# Redesigning a minibinder against a dioxygenase subunit

The target was the alpha subunit of protocatechuate 4,5-dioxygenase from an unclassified Hydrogenophaga. Its site spanned several helices and loops, mixing aromatic, aliphatic and basic side chains.

Target sequence: MELADRGFWINRFCMGLMDEANRQAFKRDEAGYLGRFPLSSEQTQAILARDYNRCIAMGGNIYFLVKLGATDGVTVQAMCADMAGMPVEDYRDAMLAGGRFNPAREA

Starting 71-residue binder: SLLEEIEEIFDSEDDELEAAFEARDFIYDHGDVDDDKAEELADKYSKKAKNMEEFAKNAKKFVKELYEAAQ

Structure prediction before any mutation:
Amino acid sequence: MELADRGFWINRFCMGLMDEANRQAFKRDEAGYLGRFPLSSEQTQAILARDYNRCIAMGGNIYFLVKLGATDGVTVQAMCADMAGMPVEDYRDAMLAGGRFNPAREA
Amino acid sequence: SLLEEIEEIFDSEDDELEAAFEARDFIYDHGDVDDDKAEELADKYSKKAKNMEEFAKNAKKFVKELYEAAQ
Repeated sequence: MELADRGFWINRFCMGLMDEANRQAFKRDEAGYLGRFPLSSEQTQAILARDYNRCIAMGGNIYFLVKLGATDGVTVQAMCADMAGMPVEDYRDAMLAGGRFNPAREA
Repeated sequence: SLLEEIEEIFDSEDDELEAAFEARDFIYDHGDVDDDKAEELADKYSKKAKNMEEFAKNAKKFVKELYEAAQ
């Protein structure tokens, strides 16, 4: 079984959240919206609980799971820190310290 | 153009990871993105990274290939 088969519907749910109408529908009735997808009970519970590490263990892709966090107003930094097991302040400081050279920002 | 907007996102956002996912969303909204292709690319680049620097580099590569696929 390919990993995509295990987490396919988690990922498709998250990808759907790139559409604003879908984000609003999810916010209005999360459990009802999730019922549109053939998710297992465990997958549904992990999504509702925002248990990102469990979602990943069941085949969810972090690149798409960040959209669920964005729907909640959670920054990508906070989500990645949570998934990596470090405080968001340490993650953010590490990223800024390594900053990109960018002529527009240097000017 | 789509490329100009992506470049502006990376120019204006200090956090490379934030910029990458903002650009990804912009490509989805304004490009011709195939969901199967996007999932394929995400699987390719979302592998465990050994540190946050590598994680951010992989996300940027994902955005580059997604942009190319959306042309």

All structures and binding changes here were computed, not measured. Each variant was made from the best design so far, called the parent. Substitutions were all in the binder, and target residues are labelled as such.

## Helix 3 and the hydrophobic center

With A20->L and D43->Y in place, the target was predicted to be engaged better, and this variant became the parent. On helix 3, D43 had hydrogen-bonded to target N61. The tyrosine reached farther, lying against target A4 and N61 and hydrogen-bonding to target N11 and the G59 backbone. L20 made no steady contact, but the pose shifted, so either substitution could have contributed.

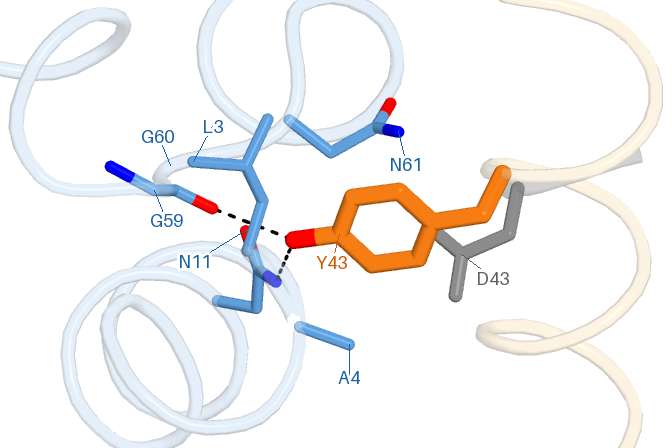
D43->Y near target A4, N11, G59 and N61, with the old side chain gray, the new one orange and target residues blue. Each close-up shows one of several predicted models, with close polar atoms joined by dashes; the text goes by what most predictions agree on, which may be fewer bonds.

The computed effect of E39->Q with F55->K was strongly unfavorable. Q39 gave up a salt bridge to target R12 while adding contacts with target F8 and M15. On helix 4, F55 had rested against target I62, Y63 and C80, whereas lysine only grazed the surface. Losing charge pairing and aromatic packing together may have been too much for this parent.

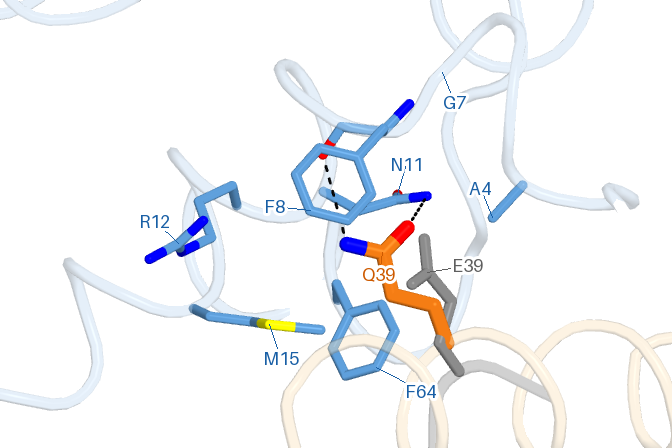
E39->Q among target F8, N11, R12, M15 and F64.

The variant combining F21->E, R24->M and F55->K was expected to bind more strongly and became the parent. On helix 2, E21 kept touching target V66 and V76 and added a salt bridge to target K67, while M24 lay against target M18 and F64. In the shifted pose, K55 reached target I62, and its backbone hydrogen-bonded to target Y63. Whether that lysine was tolerated apparently depended on its surroundings.

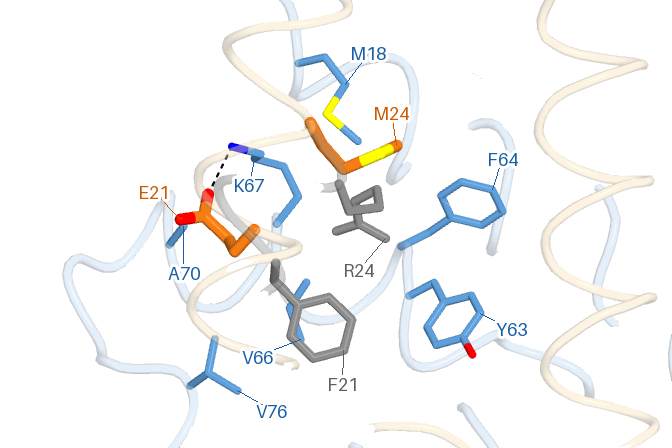
F21->E and R24->M beside target M18, F64, V66 and K67.

With E18->G, L20->Q and Y28->F, the binder was modelled as binding less tightly. E18 had hydrogen-bonded to the backbone of target V76 and Q77, and glycine, which also tends to loosen helices, lost those bonds. That seemed the likeliest cost, since Q20 still met target Y63 and F28 still met target M18.

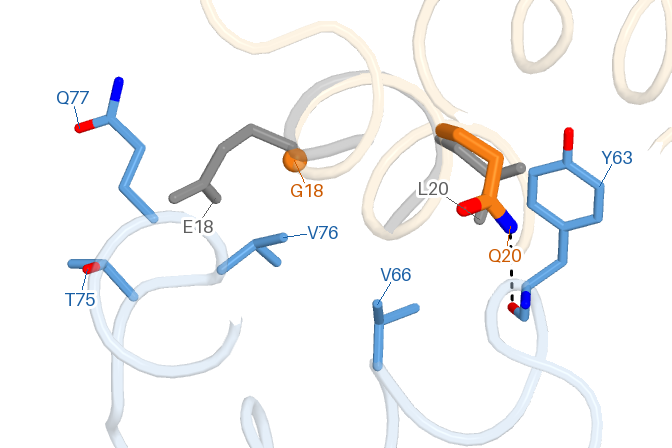
E18->G and L20->Q near target Y63, V76 and Q77.

## Around the target's N-terminal helix

In silico, D15->A, Y28->F and E39->K together lowered affinity sharply, leaving no reliable binding geometry. In the parent, D15 had paired with target R100 and E39 with target R12. Removing one acid and reversing the other's charge plausibly suited those arginines poorly.

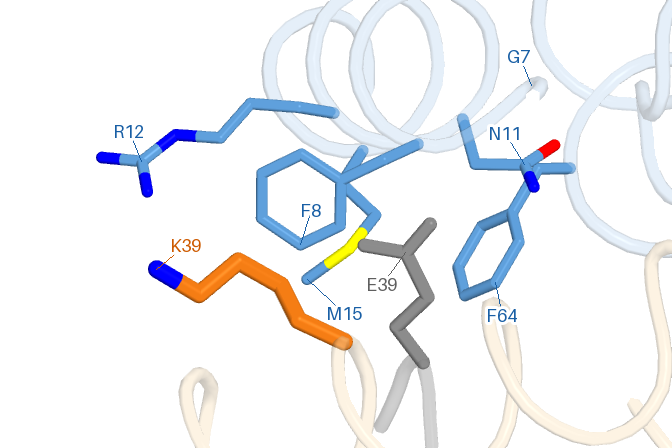
E39->K with target F8, N11, R12 and F64.

With D35->E and K47->N, predicted engagement was worse than the parent's. E35 gained a salt bridge to target R12, and position 47 had no steady contact before or after. Contacts elsewhere came and went without clearly explaining the decline.

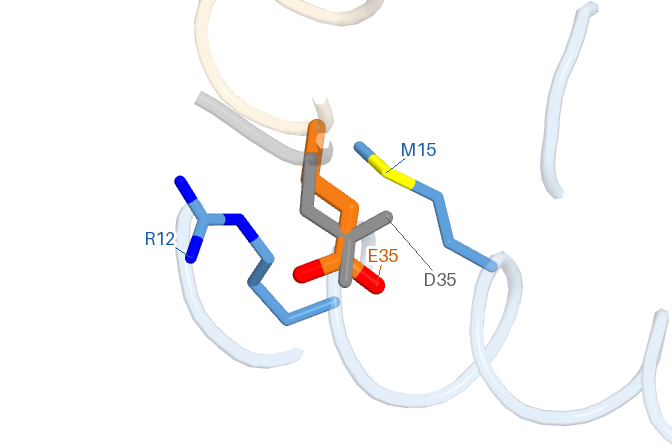
D35->E beside target R12 and M15.

Combining D35->E, E39->Q and S46->T had a favorable computed effect, and all three were carried forward. The longer E35 formed a salt bridge with target R12 as position 39 lost its own, perhaps compensating for it. Q39 hydrogen-bonded to target N11 and the F8 backbone. T46 kept serine's hydrogen bond to target N61 and added packing against target Y63, as its extra methyl group might allow.

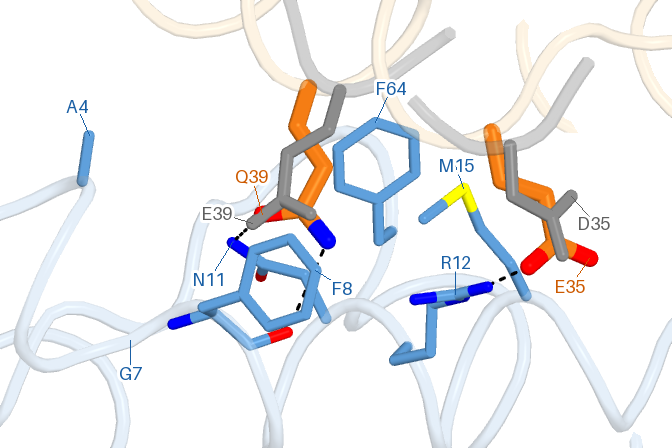
E39->Q and D35->E facing target F8, N11, R12 and M15.

The Y43->W, N51->Y variant was expected to bind far more weakly and could not be placed with confidence. Y43 had hydrogen-bonded to target N11 and the G59 backbone, and tryptophan is bulkier and lacks the hydroxyl. N51 had no steady target contact, though replacing it could have disturbed the binder's loop.

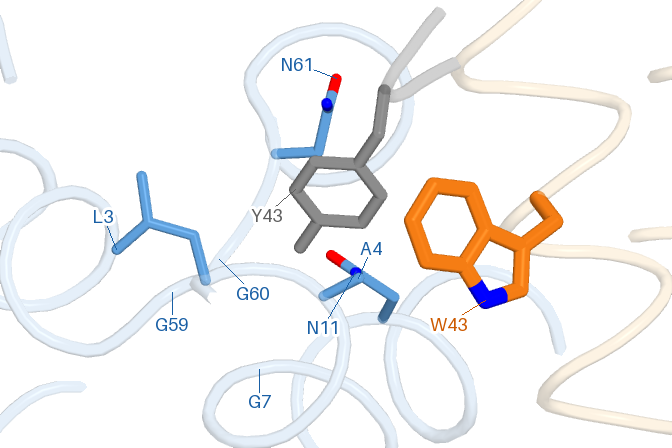
Y43->W laid onto the parent's pose, near target L3, A4, N11, G59 and N61.

## Helix 2 and the target's C-terminal loop

Carrying E53->K and K55->Y, the binder was predicted to hold the target less tightly. E53 had lain along target G98, G99 and R100, gripping that arginine by both backbone and charge. Lysine touched only target M95, and binder D15 also lost its bridge to target R100. New packing between Y55 and target I62 apparently did not compensate.

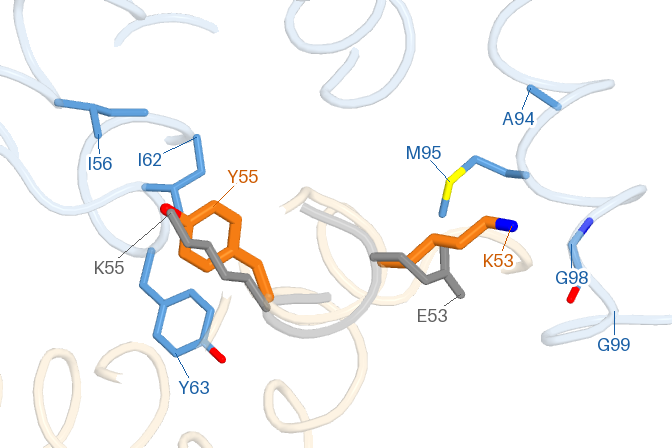
E53->K and K55->Y near target I62, Y63, M95 and G98.

In silico, L20->M with E21->L left affinity about unchanged, so the parent stayed. M20 met target Y63 as leucine had. L21 lost the salt bridge to target K67 but sat against target V66, K67 and V76, suggesting that hydrophobic contact could stand in for charge pairing here.

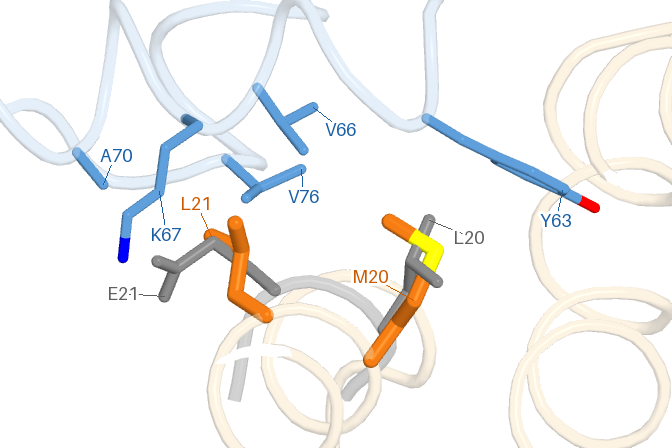
E21->L and L20->M beside target Y63, V66, K67 and V76.

With L17->G and E53->W in place, modelled engagement was worse. L17 had covered target Y63 and V76, while glycine hardly reached the latter. W53 rested on target M95 and G98, but the salt bridges from binder D15, E16 and E53 to target R100 were all gone. Bulk seemed a poor replacement for charge at this loop.

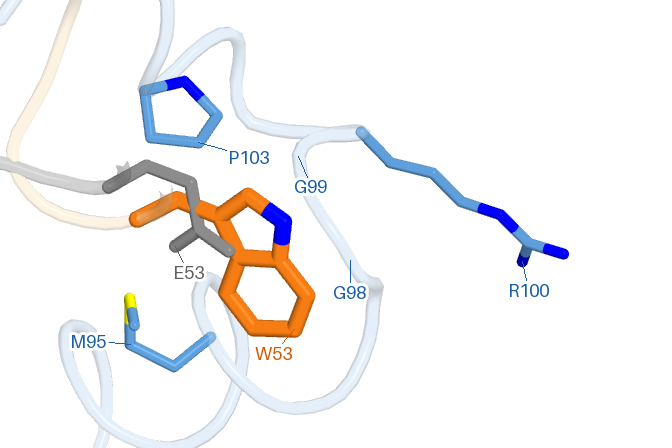
E53->W near target M95, G98, G99 and R100.

The predicted effect of D14->N with L17->T was strongly unfavorable. Neutral N14 lost the salt bridge to target R92, and the shorter T17 kept target V76 but lost target Y63. Binder D15 and E16 also let go of target R100, suggesting that the whole acidic stretch leading into helix 2 had loosened.

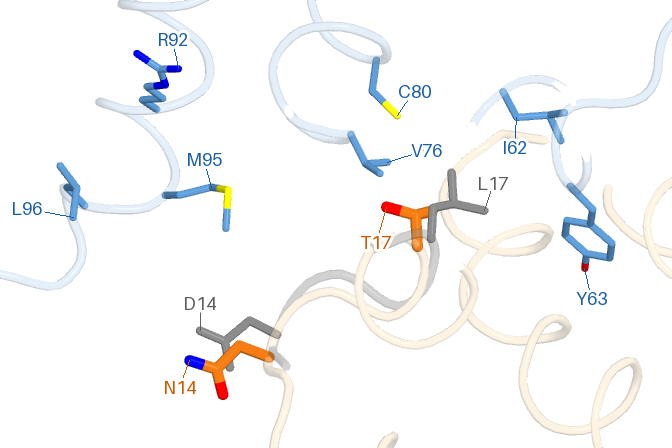
L17->T and D14->N with target Y63, V76, R92 and M95.

The variant with D36->E, T46->G and E53->A was expected to bind more weakly. E36 touched target F8 instead of pairing with target R12, G46 lost the hydrogen bond to target N61, and A53 met target M95 instead of R100. Each removed a polar interaction, so none could be singled out.

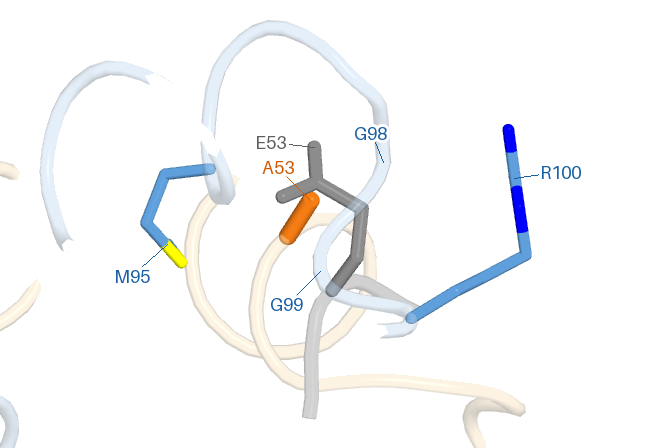
E53->A beside target M95, G98, G99 and R100.

## Around target I62, Y63 and F64

With E35->K, A42->L and F62->L, the binder was predicted to bind far less tightly, and no dependable complex emerged. A42 and F62 had both sat against target Y63 and F64. Leucine may have crowded the first position and underfilled the second, while K35 put a positive charge where an acid had paired with target R12.

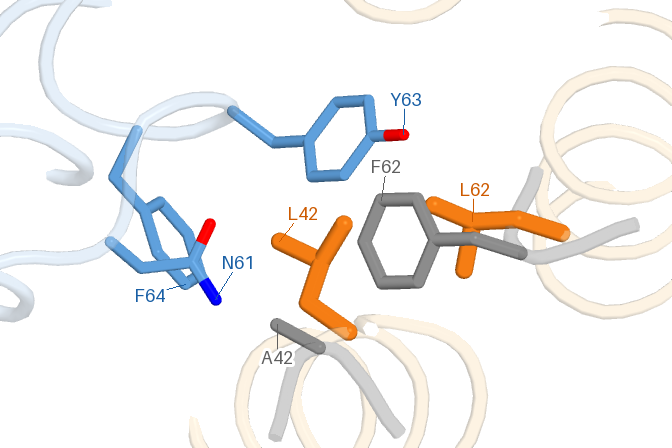
A42->L and F62->L with target N61, Y63 and F64.

In silico, M24->L with A59->M cut affinity severely and left the binder's placement uncertain. M24 had contacted target M18, and A59 had just brushed target Y63. A long side chain at 59 may have lacked room, although branching at 24 could also have hurt.

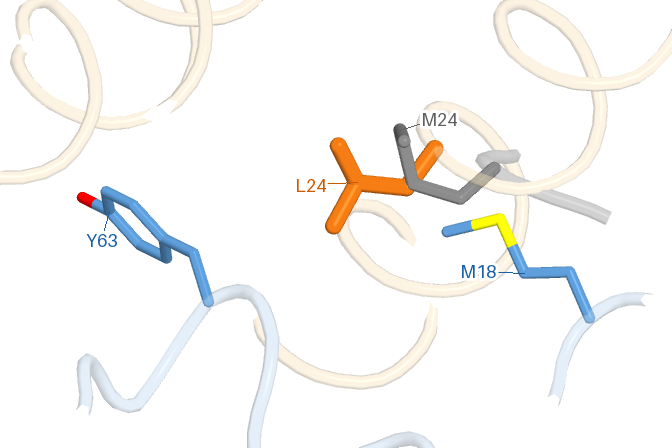
M24->L near target M18 and Y63.

With E16->F, L20->Y and A42->G, predicted engagement was far worse, again without a trustworthy pose. In the parent, E16 had paired with target R100, L20 had touched target Y63, and A42 had fitted against target Y63 and F64. Lost charge, added bulk and a more flexible helix 3 were all plausible causes.

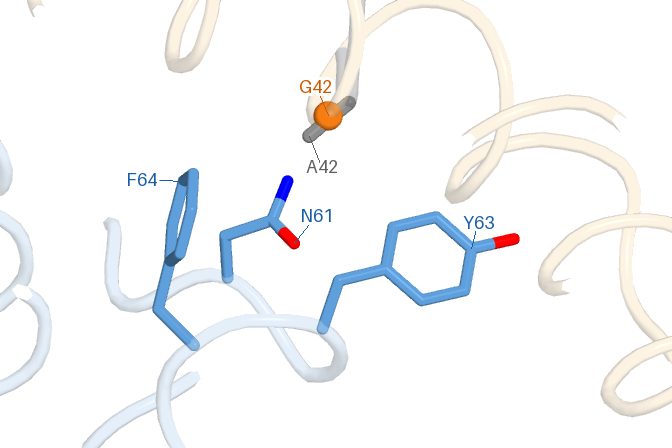
A42->G beside target N61, Y63 and F64.

The computed effect of Y28->F with M52->F was favorable, and both were kept. F52 retained methionine's contacts with target I62 and R100 and extended to target C80 and N102, probably filling that space more fully. F28 stayed on target M18 and exchanged target D19 for M15, a nonpolar neighbor suited to a ring without a hydroxyl. Neither substitution was tested alone.

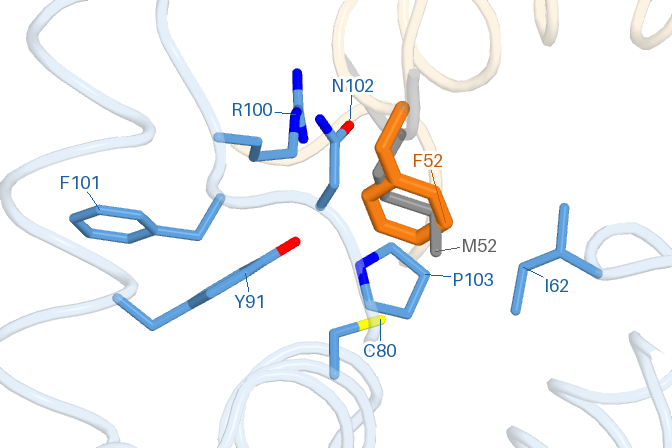
M52->F among target I62, C80, R100 and N102.

The variant with E21->Q, A38->K and F62->I was expected to bind far more weakly, and its pose was unresolved. A38 had sat against target F64, where lysine probably fitted poorly, and isoleucine removed a ring that had met target Y63 and F64. Q21 removed a charge opposite target K67, though the earlier leucine variant had tolerated that.

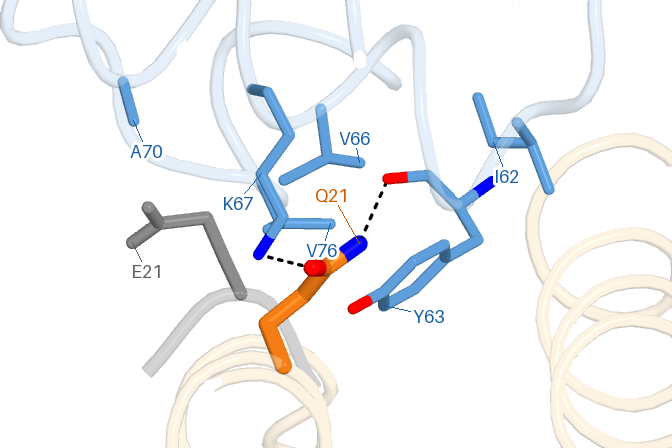
E21->Q near target V66, K67, A70 and V76.

## What this target wants from a binder

The best design came from the Y28->F, M52->F variant. It also carried A20->L, F21->E, R24->M, D35->E, E39->Q, D43->Y, S46->T and F55->K, and was predicted to bind far better than the start, with a confidently modelled interface.

Final sequence: SLLEEIEEIFDSEDDELEALEEAMDFIFDHGDVDEDKAQELAYKYTKKAKNFEEKAKNAKKFVKELYEAAQ

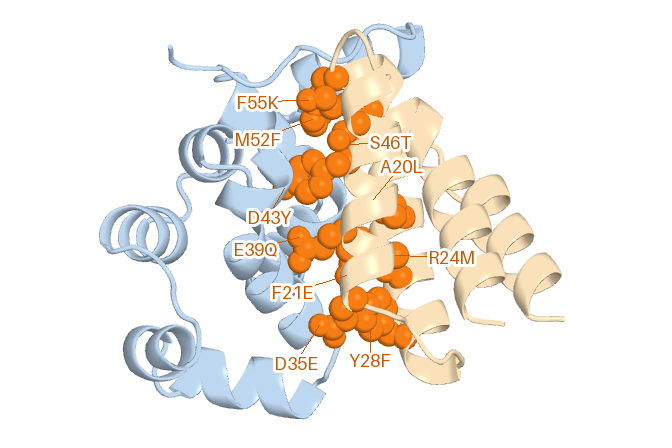
The final complex, with the target pale blue, the binder pale orange and side chains that differ from the start as orange spheres.

The predictions favored a close hydrophobic fit around target Y63 and F64, built from binder L17, L20, M24 and F62, with small alanines at 38, 42 and 59. Phenylalanines at binder 28 and 52 extended it toward target M15 and C80. Hydrogen bonds came from binder Q39, Y43 and T46 around target N11 and N61, and from binder E18 to the target V76 backbone.

Around that center, they favored acids facing the target's basic residues: binder D14 for target R92, binder D15, E16 and E53 for target R100, and binder E35 and D36 for target R12. Binder E21 and D25 paired with target K67, although leucine also served at 21.

The disfavored variants put lysine at binder 35, 39 or 53, enlarged the interface alanines, placed glycine in the contacting helices, stripped the acidic stretch, or replaced Y43 or F62. Because substitutions always came in groups, these remain inferences, and several that appeared in losing variants were later kept in different company.